Target: Lipocalin-like domain-containing protein, from Bacteroidota.

Target sequence: MDVQNISGSYVYRSLLNSPYLGEDFYKLKFGEGLMTITQQENGDFTGDFDMGDNYLMTLEGTVYNDGTNTNFKMRAIGVDTTPTKGWIYDYQGIVVPDWPNGIDQILTVVGSVIRVVDHGISKAGVTATFYMVYRG

Starting antibody Fv, with each chain numbered sequentially from its first residue: VH: EVQLQQSGAELVKAGASVKLSCPASGLSYTFYSMHWVKQRPEQGLEWIGRIDMKYGDTKFDPKFQGKATITADTSSNTAYLQLSSLTSEDTAVYYCAREDDNALLYWGQGTTLTVSS VL: DIQMTQSSSSFSVSLGDRVTITCKATEDIGTRLAWYQQKPGSAPRLLISGASNLATGVPSRFSGSGSGKDYTLSITSLQTEDVATYYCQQARGAVDTFGGGTKLEIK

This is the structural model for those sequences.
């Protein structure tokens, strides 16, 4: 079956989910960087996540159409030769549908990310909201 | 290994200004905040403020607005604390601390500032 | 701004005791609370983040709990190296205020 091709480079950002409106916005930053996705015809993909400063992760995942949405699932794994060694993050979300009357619409993936394992004082199980915005 | 190697002790006259430095080594990542904390002799910890090391956004405790300026040099991974119009109340140890996951995980050794009349 | 109150400024304790240090916020801080240990002449050391998450290398006799406005640090089976001042700090507001500190003294 045909799945939307999401190959390309994306600006990635994620924010912690806080119900406290008074919380300082910059404290919500969870991650940022550039993701590059290379997708096969069956929807499976690989990629790279470059957070700058030699913080690198490899990506693997899949997109699939469930009849309503193009679903997105991904795992990021730290690169052993960088400070991200041992990091694991899981992603789930959707490719954002186009609006019929939208202006300057850009291919975007949105969803939830979870820290799978502890690293440093960063605890497994913490979740955030992410988006990926296509840039080429 | 992350290290915050703060500048050495300072003896400065009242009314002058001073700039303290906090170069970070062992970690090149700039997606974090550096905090500054004051501790007067035999007193508790006072949060001065923080700077986002990548984007330069700052926040201060209101009691230090006008007294303290926090800057960063992202290329050298160094944060600075400048204190103006020094008085005897500014005599303290000043710590820098690097935030990790909303907690101050890495601390410098502290810089002792003595303000003389 | 959110203020943090540690109700006791000092405790006189014995080795092996269970010690409980409390910290109260003026607003709900959503478990965005850290505990620090400071020994004389040294920088503070992170013990607990997120109200209950033990930092790497901190002995398991330390634990943290609490929610909303009320938080505690517990030390079971107090050791001589635990003689220090303990500070809480909230990290939810724009201003990351510390508590006034609680000093432990062994009698």
């Amino acid at each position: 079956m045909d799945v939307q091709n999401i190959s390309g480079s994306y600006v990635y950002r994620s924010l912690l989910n806080s119900p406290y409106l008074g919380e300082d916005f910059y404290k919500l930053k969870f991650g940022e960087g550039l993701m590059t996705i290379t997708q096969q015809e069956n929807g499976d993909f690989t990629g790279d996540f470059d957070m700058g400063d030699n913080y690198l992760m490899t990506l693997e995942g899949t997109v699939y159409n469930d009849g309503t949405n193009t679903n997105f699932k991904m795992r990021a794994i730290g690169v052993d030769t960088t400070p991200t060694k041992g990091w694991i993050y899981d992603y789930q979300g959707i490719v954002v549908p186009d609006w019929p009357n939208g202006i300057d619409q850009i291919l975007t993936v949105v969803g939830s990310v979870i820290r799978v394992v502890d690293h440093g004082i960063s605890k497994a199980g913490v979740t955030a909201t992410f988006y990926m915005v296509y840039r080429g | 290994e992350v290290q915050l190697q703060q500048s050495g002790a300072e003896l400065v006259k009242a009314g002058a200004s001073v700039k303290l430095s906090c170069p970070a080594s062992g970690l090149s990542y700039t997606f974090y905040s550096m905090h500054w904390v004051k501790q007067r002799p035999e007193q508790g910890l006072e949060w001065i403020g923080r700077i986002d090391m990548k984007y330069g956004d700052t926040k201060f405790d209101p009691k230090f607005q006008g007294k303290a300026t926090i800057t960063a040099d992202t290329s050298s991974n160094t944060a600075y604390l400048q204190l103006s119009s020094l008085t005897s109340e500014d005599t303290a140890v000043y710590y820098c601390a690097r935030e990790d996951d909303n907690a101050l995980l890495y601390w410098g050794q502290g810089t002792t500032l003595t303000v003389s009349s | 701004d959110i203020q943090m109150t540690q109700s006791s400024s000092s405790f006189s304790v014995s080795l092996g005791d269970r010690v409980t240090i409390t910290c109260k916020a003026t607003e709900d801080i959503g478990t965005r609370l850290a505990w620090y240990q400071q020994k004389p002449g040294s920088a503070p050391r992170l013990l607990i983040s997120g109200a209950s998450n033990l930092a790497t290398g901190v002995p398991s006799r330390f634990s943290g709990s609490g929610s909303g406005k009320d938080y505690t640090l517990s030390i079971t089976s107090l050791q001589t190296e635990d003689v220090a001042t303990y500070y809480c700090q909230q990290a939810r507001g724009a201003v990351d205020t510390f508590g006034g500190g609680t000093k432990l003294e062994i009698k």

Every structure and every outcome below came from a structure prediction model; no binding was measured in an assay.

## Heavy-chain D57Y with light-chain S49R

It would seem that heavy-chain D57Y with light-chain S49R left predicted affinity for the target lower, so the starting design remained the parent. Asp57, in CDR-H2, had packed against target Tyr26; Tyr57 kept that contact and added a hydrogen bond to target Asp24. In the light-chain framework, Ser49 had made only marginal contact with target Ile121, whereas Arg49 packed against it and hydrogen-bonded to its backbone. Elsewhere, heavy-chain Asp101 exchanged its packing on Ile121 for a salt bridge with target Arg115, and light-chain Asn53 lost its contact with target Lys123. Both new side chains gained contacts, so the contacts do not readily explain the decline.

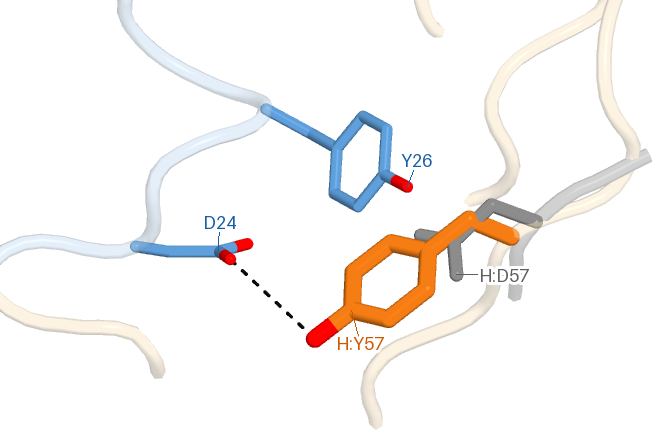
Close-up of heavy-chain D57Y, with the old side chain in gray, the new one in orange and target Asp24 and Tyr26 in blue. Only one of the repeated predictions is pictured each time, with dashes for its possible hydrogen bonds; only those that persist from model to model count as bonds in the text.

## Heavy-chain F31W with light-chain R32H

Relative to the parent, heavy-chain F31W with light-chain R32H did not appreciably alter the predicted association with the target, and the parent was kept. Phe31, in CDR-H1, had packed on target Lys29, Phe30, Gly31 and Glu32; Trp31 held all but Phe30. In CDR-L1, Arg32 had formed a salt bridge with target Glu23, which His32 replaced with a hydrogen bond and packing. Light-chain Gly93 lost a backbone hydrogen bond to target Lys27, while heavy-chain Thr30 gained packing on target Asp53. The pair probably broke even because each new side chain preserved much of the old contact.

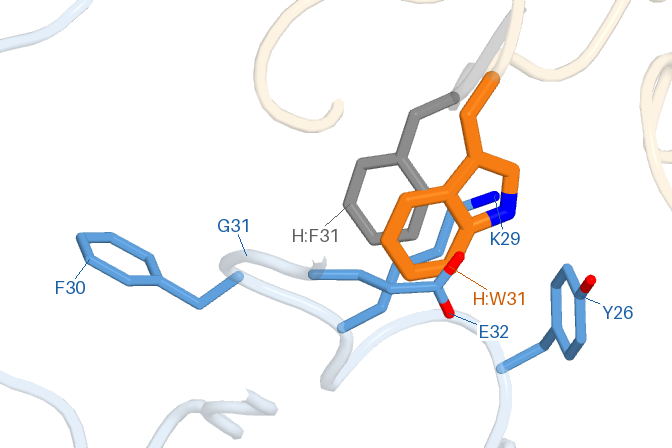
Close-up of heavy-chain F31W beside target Tyr26, Lys29, Phe30, Gly31 and Glu32.

## Heavy-chain S28G with heavy-chain D101E

Predicted binding to the target under heavy-chain S28G and D101E was improved, and this variant became the parent. Residue 28, in CDR-H1, sat at the margin of target Asp53 both before and after the replacement. In CDR-H3, Asp101 had only packed on target Ile121. Glu101 kept that contact, formed a salt bridge with target Arg115, and both packed on and hydrogen-bonded to target Ser122. The longer acidic side chain plausibly accounts for the wider reach, although the two replacements were not tested apart.

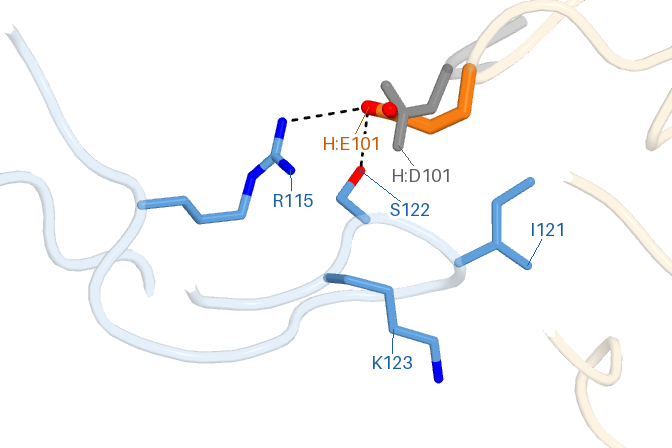
Close-up of heavy-chain D101E beside target Arg115, Ile121, Ser122 and Lys123.

## Heavy-chain F31I with light-chain D96S

It would seem that heavy-chain F31I with light-chain D96S left predicted affinity much lower, and the parent stood. Phe31 had packed on target Lys29, Phe30, Gly31 and Glu32, and Asp96, in CDR-L3, had formed a salt bridge with target Lys27. The model gave neither Ile31 nor Ser96 a dependable placement against the target, so no new contacts can be described. Serine carries no charge to pair with Lys27, and isoleucine has no aromatic ring; either loss may have contributed.

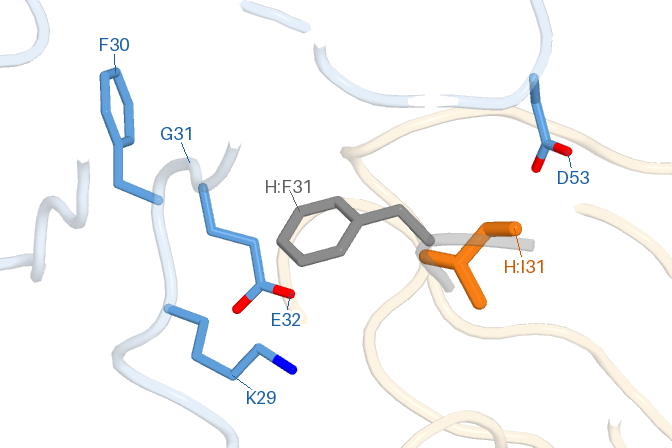
Close-up of heavy-chain F31I beside target Lys29, Phe30, Gly31, Glu32 and Asp53.

## Heavy-chain Y29S with light-chain A91S

Relative to the parent, heavy-chain Y29S with light-chain A91S weakened the predicted association with the target and was not carried forward. Tyr29, in CDR-H1, had packed on target Asp53 and Tyr55. Ser29 instead packed on target Gly52 and hydrogen-bonded to its backbone. In CDR-L3, residue 91 kept its backbone hydrogen bond to target Lys27. Nearby, heavy-chain Thr30 lost a backbone hydrogen bond to Asp53, and Phe31 lost its packing on target Phe30. The likeliest reason is that serine offers far less nonpolar surface than an aromatic residue.

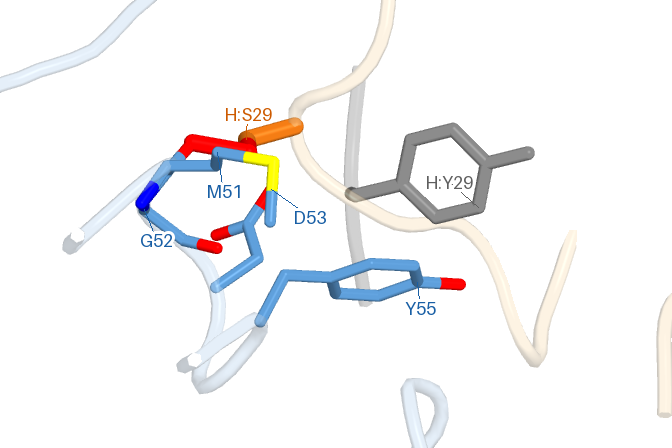
Close-up of heavy-chain Y29S beside target Met51, Gly52, Asp53 and Tyr55, with the old binder laid onto the new pose.

## Heavy-chain Y29F with heavy-chain M53I

Predicted binding to the target under heavy-chain Y29F and M53I was greatly improved, and this variant became the parent. Tyr29 had packed on target Asp53 and Tyr55; Phe29 gave up that packing but made a backbone hydrogen bond to Asp53. Residue 53, in CDR-H2, had no steady target contact in either form. Around them, Gly28 gained a backbone hydrogen bond to Asp53, and Phe31 moved from target Lys29, Phe30 and Gly31 onto Met51 and Tyr55. The gain may reflect this rearrangement of CDR-H1 more than any direct contact by the new side chains.

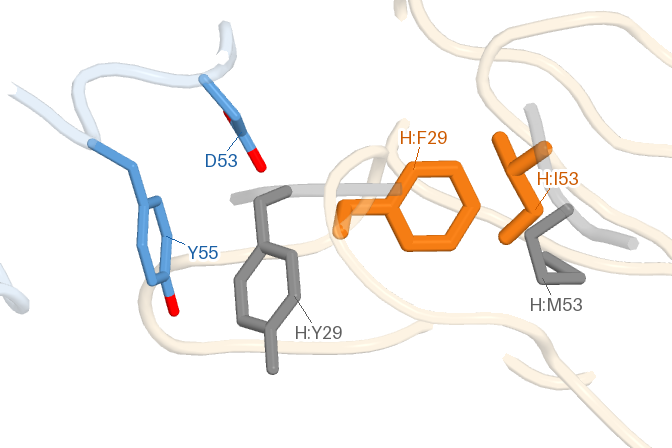
Close-up of heavy-chain Y29F and M53I beside target Asp53 and Tyr55.

## Heavy-chain K54H with light-chain R32S

It would seem that heavy-chain K54H with light-chain R32S left predicted affinity lower, and the parent was retained. Lys54, in CDR-H2, had paired with target Glu32 and hydrogen-bonded to the backbone of target Met51; His54 kept only slight contact with Glu32. Arg32 had formed a salt bridge with target Glu23, and had packed on target Lys27 and hydrogen-bonded to its backbone. Ser32 was left at the edge of Glu23. Heavy-chain Arg50 gained a salt bridge with target Asp24, but also lay close to the like charge of Lys27. The loss of two salt bridges to target acids probably outweighed that gain.

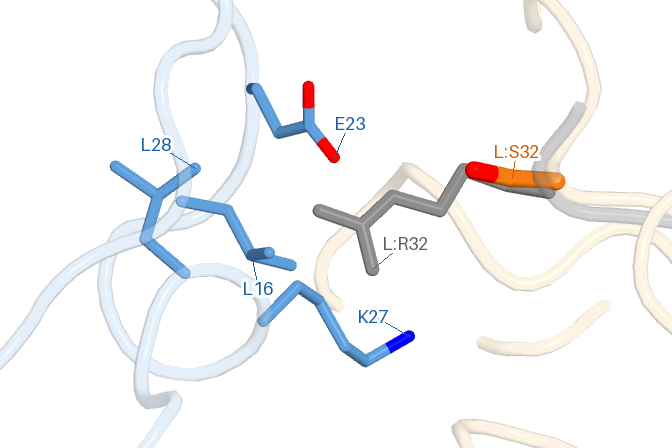
Close-up of light-chain R32S beside target Leu16, Glu23, Lys27 and Leu28.

## Heavy-chain S33V with light-chain G93Q

Relative to the parent, heavy-chain S33V with light-chain G93Q greatly weakened the predicted association with the target, and the parent stayed in place. Ser33, in CDR-H1, had hydrogen-bonded to target Tyr26, whereas Val33 only packed on it. In CDR-L3, Gly93 had made a backbone hydrogen bond to target Lys27; Gln93 made only marginal contact with Lys27 and Asp24. Phe31 also lost its contact with target Trp87, and Asp52 its packing on Tyr26. Valine's side chain cannot hydrogen-bond, which may explain part of the decline.

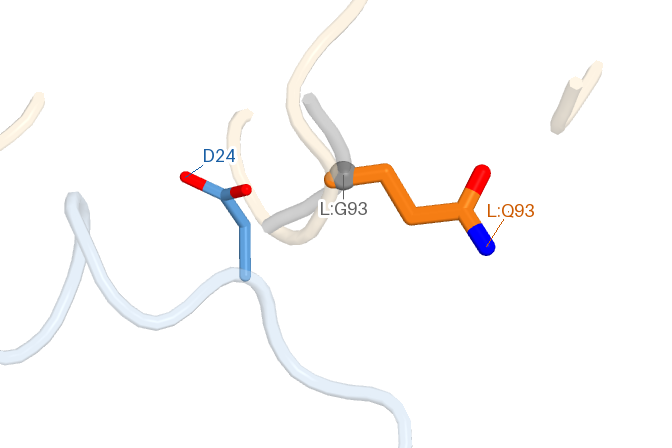
Close-up of light-chain G93Q beside target Asp24.

## Heavy-chain F31Y with light-chain A55V

Predicted binding to the target under heavy-chain F31Y with light-chain A55V was preserved, with no clear gain, so the parent was unchanged. Phe31 had packed on target Met51, Tyr55 and Trp87, and Tyr31 held all three. In CDR-L2, Ala55 had made marginal contact with target Ile121, while the larger Val55 packed on it. Heavy-chain Asn102 also gained a hydrogen bond to the backbone of target Lys27. Keeping an aromatic ring at position 31 probably preserved that contact surface.

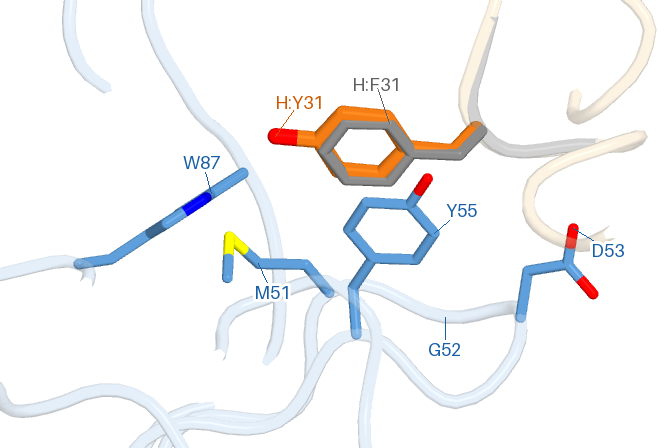
Close-up of heavy-chain F31Y beside target Met51, Gly52, Asp53, Tyr55 and Trp87.

## Heavy-chain G28T with light-chain R32H

It would seem that heavy-chain G28T with light-chain R32H left predicted affinity much lower, and the variant was set aside. Gly28 had made a backbone hydrogen bond to target Asp53. Thr28 used its side chain to bond to the backbone of Asp53 and packed on Asp53 and target Tyr55. Arg32 again gave up its salt bridge with target Glu23, with His32 hydrogen-bonding to and packing on that residue. Phe29 lost its backbone hydrogen bond to Asp53, and Phe31 its contact with target Trp87. The added bulk at position 28 may have disturbed CDR-H1.

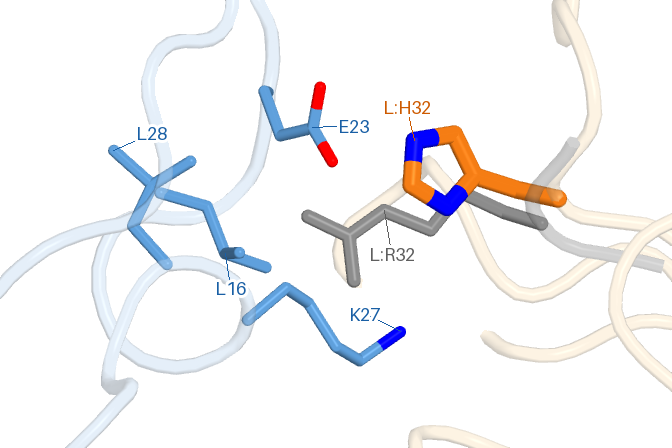
Close-up of light-chain R32H beside target Leu16, Glu23, Lys27 and Leu28.

## Heavy-chain G28D with heavy-chain R50V

Relative to the parent, heavy-chain G28D and R50V greatly weakened the predicted association with the target, and the parent was kept. Asp28 replaced glycine's backbone hydrogen bond to target Asp53 with packing on Asp53 and Tyr55 and a hydrogen bond to Tyr55. Arg50, in CDR-H2, had packed on target Tyr26; Val50 had no steady target contact. Lys59 gained a salt bridge with target Asp24, but Phe29 and Thr30 lost backbone hydrogen bonds to Asp53. Placing one acid against another at position 28 was probably unfavorable.

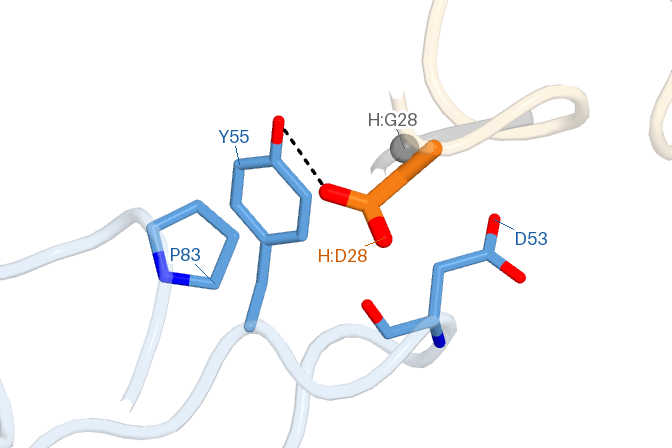
Close-up of heavy-chain G28D beside target Asp53, Tyr55 and Pro83.

## Heavy-chain F31P with light-chain T56A

Predicted binding to the target under heavy-chain F31P with light-chain T56A was severely impaired, and the parent remained. Phe31 had packed on target Met51, Tyr55 and Trp87, whereas Pro31 packed only on target Asp53. In CDR-L2, Thr56 had made marginal contact with target Gly120 and Ile121, which Ala56 lost. Gly28 also lost its backbone hydrogen bond to Asp53. The loss of the aromatic side chain at position 31 is a plausible main cause.

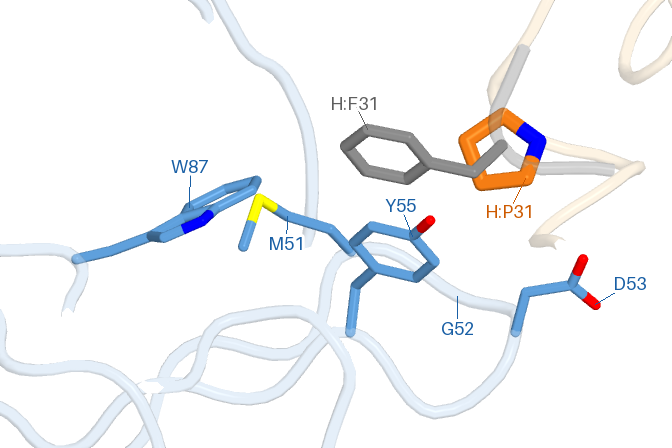
Close-up of heavy-chain F31P beside target Met51, Gly52, Asp53, Tyr55 and Trp87.

## Heavy-chain F29N with light-chain D96L

It would seem that heavy-chain F29N with light-chain D96L left predicted affinity much lower, and nothing was carried forward. Phe29 had made a backbone hydrogen bond to target Asp53, and Asp96 a salt bridge with target Lys27. Neither Asn29 nor Leu96 was placed reliably against the target. Leucine cannot supply the negative charge opposite Lys27, which may have mattered, but the effects of the two replacements cannot be separated.

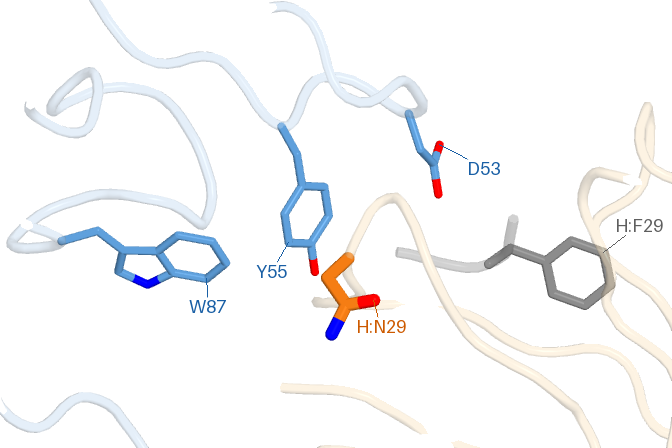
Close-up of heavy-chain F29N beside target Asp53, Tyr55 and Trp87, with the variant laid onto the earlier design's pose.

## Heavy-chain F29L with heavy-chain F31L

Relative to the parent, heavy-chain F29L and F31L weakened the predicted association with the target, and the parent held. Leu29 retained the backbone hydrogen bond to target Asp53. Leu31 still packed on target Met51 and Tyr55 but lost Trp87. Ser33 lost its hydrogen bond to target Tyr26, and Arg50 exchanged its packing on Tyr26 for a salt bridge with target Asp24. Leucine is nonpolar but not aromatic, which may be why it was a poorer substitute.

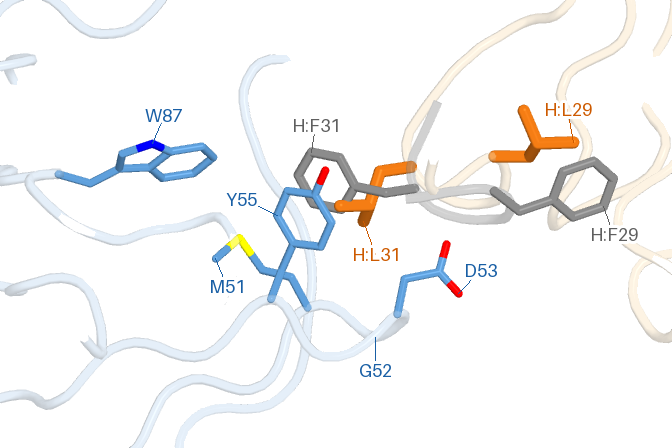
Close-up of heavy-chain F29L and F31L beside target Met51, Gly52, Asp53, Tyr55 and Trp87.

## Heavy-chain F29N with heavy-chain Y32L

Predicted binding to the target under heavy-chain F29N and Y32L was severely impaired, and the parent was retained. Asn29 kept the backbone hydrogen bond to target Asp53, but Tyr32, also in CDR-H1, had packed on target Tyr55, and Leu32 had no steady target contact. Gly28 and Thr30 lost backbone hydrogen bonds to Asp53, and Phe31 lost its packing on Tyr55. Exchanging two aromatic residues for a polar and an aliphatic one probably weakened this nonpolar patch.

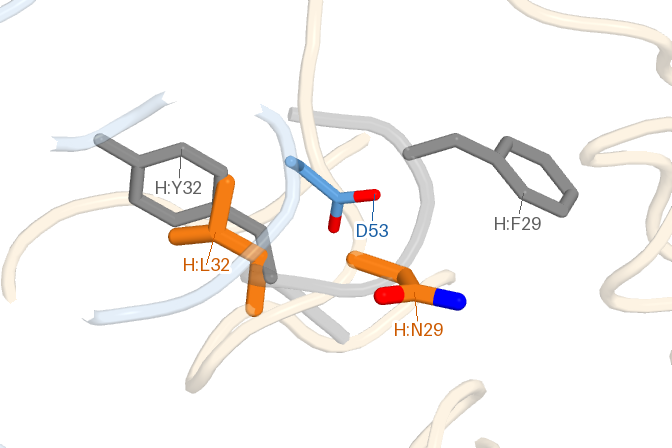
Close-up of heavy-chain F29N and Y32L beside target Asp53, with the old binder laid onto the new pose.

## Heavy-chain S33D with light-chain A55L

It would seem that heavy-chain S33D with light-chain A55L left predicted affinity higher, and this variant became the parent. Ser33 had hydrogen-bonded to target Tyr26; Asp33 kept that bond and also packed on the ring. Ala55 had made marginal contact with target Ile121, while Leu55 packed on it. Heavy-chain Asp52 gained a hydrogen bond to Tyr26, although Gly28 lost its backbone hydrogen bond to target Asp53. The larger side chains probably helped by extending existing contacts, but their shares cannot be separated.

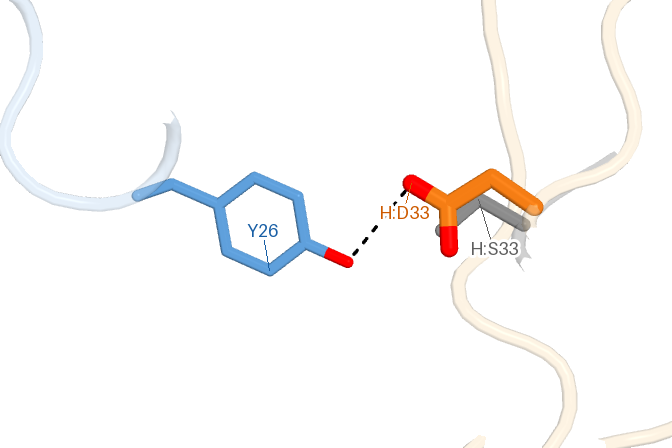
Close-up of heavy-chain S33D beside target Tyr26.

## Final design

The last variant was the best overall, with predicted binding far better than that of the starting design. It carried heavy-chain S28G, Y29F, S33D, M53I and D101E, and light-chain A55L.

Final sequence: VH: EVQLQQSGAELVKAGASVKLSCPASGLGFTFYDMHWVKQRPEQGLEWIGRIDIKYGDTKFDPKFQGKATITADTSSNTAYLQLSSLTSEDTAVYYCAREDENALLYWGQGTTLTVSS VL: DIQMTQSSSSFSVSLGDRVTITCKATEDIGTRLAWYQQKPGSAPRLLISGASNLLTGVPSRFSGSGSGKDYTLSITSLQTEDVATYYCQQARGAVDTFGGGTKLEIK

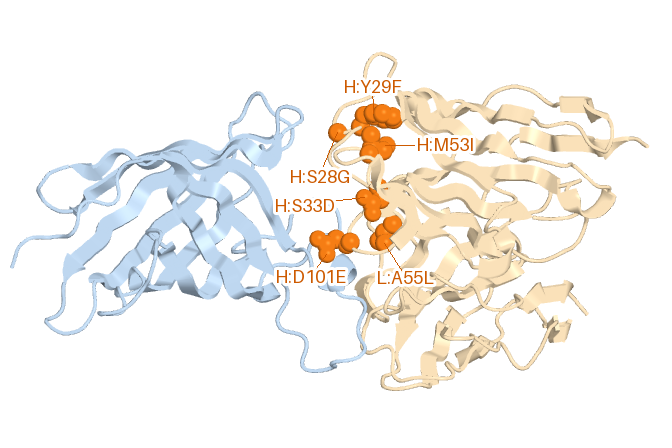
The whole final complex, with the target in pale blue, the binder in pale orange and the side chains that differ from the start shown as orange spheres.

## What this target wants from a binder

The predictions favored an aromatic residue at heavy-chain position 31, facing target Met51, Tyr55 and Trp87. Phenylalanine, tyrosine and tryptophan were tolerated there, whereas variants with isoleucine, leucine or proline fared worse. Phenylalanine was the best residue seen at position 29, and glycine at position 28, where variants with threonine or aspartate did poorly. At position 33, the predictions favored a side chain able to hydrogen-bond to target Tyr26, with aspartate in the best design and valine in a much weaker one.

Charge pairing mattered around the rest of the site. The predictions favored heavy-chain Glu101 opposite target Arg115, Lys54 opposite Glu32, and light-chain Asp96 opposite Lys27. Light-chain Arg32 suited target Glu23; histidine there gave mixed results. Light-chain Gly93 was best left alone, and a leucine at light-chain position 55 suited target Ile121.

The changes to avoid were uncharged residues at the salt-bridge positions, an acid facing target Asp53, and loss of the aromatic residues in CDR-H1. Added contacts alone were no guarantee, as D57Y with S49R showed. Because every variant combined two replacements, each of these preferences remains provisional.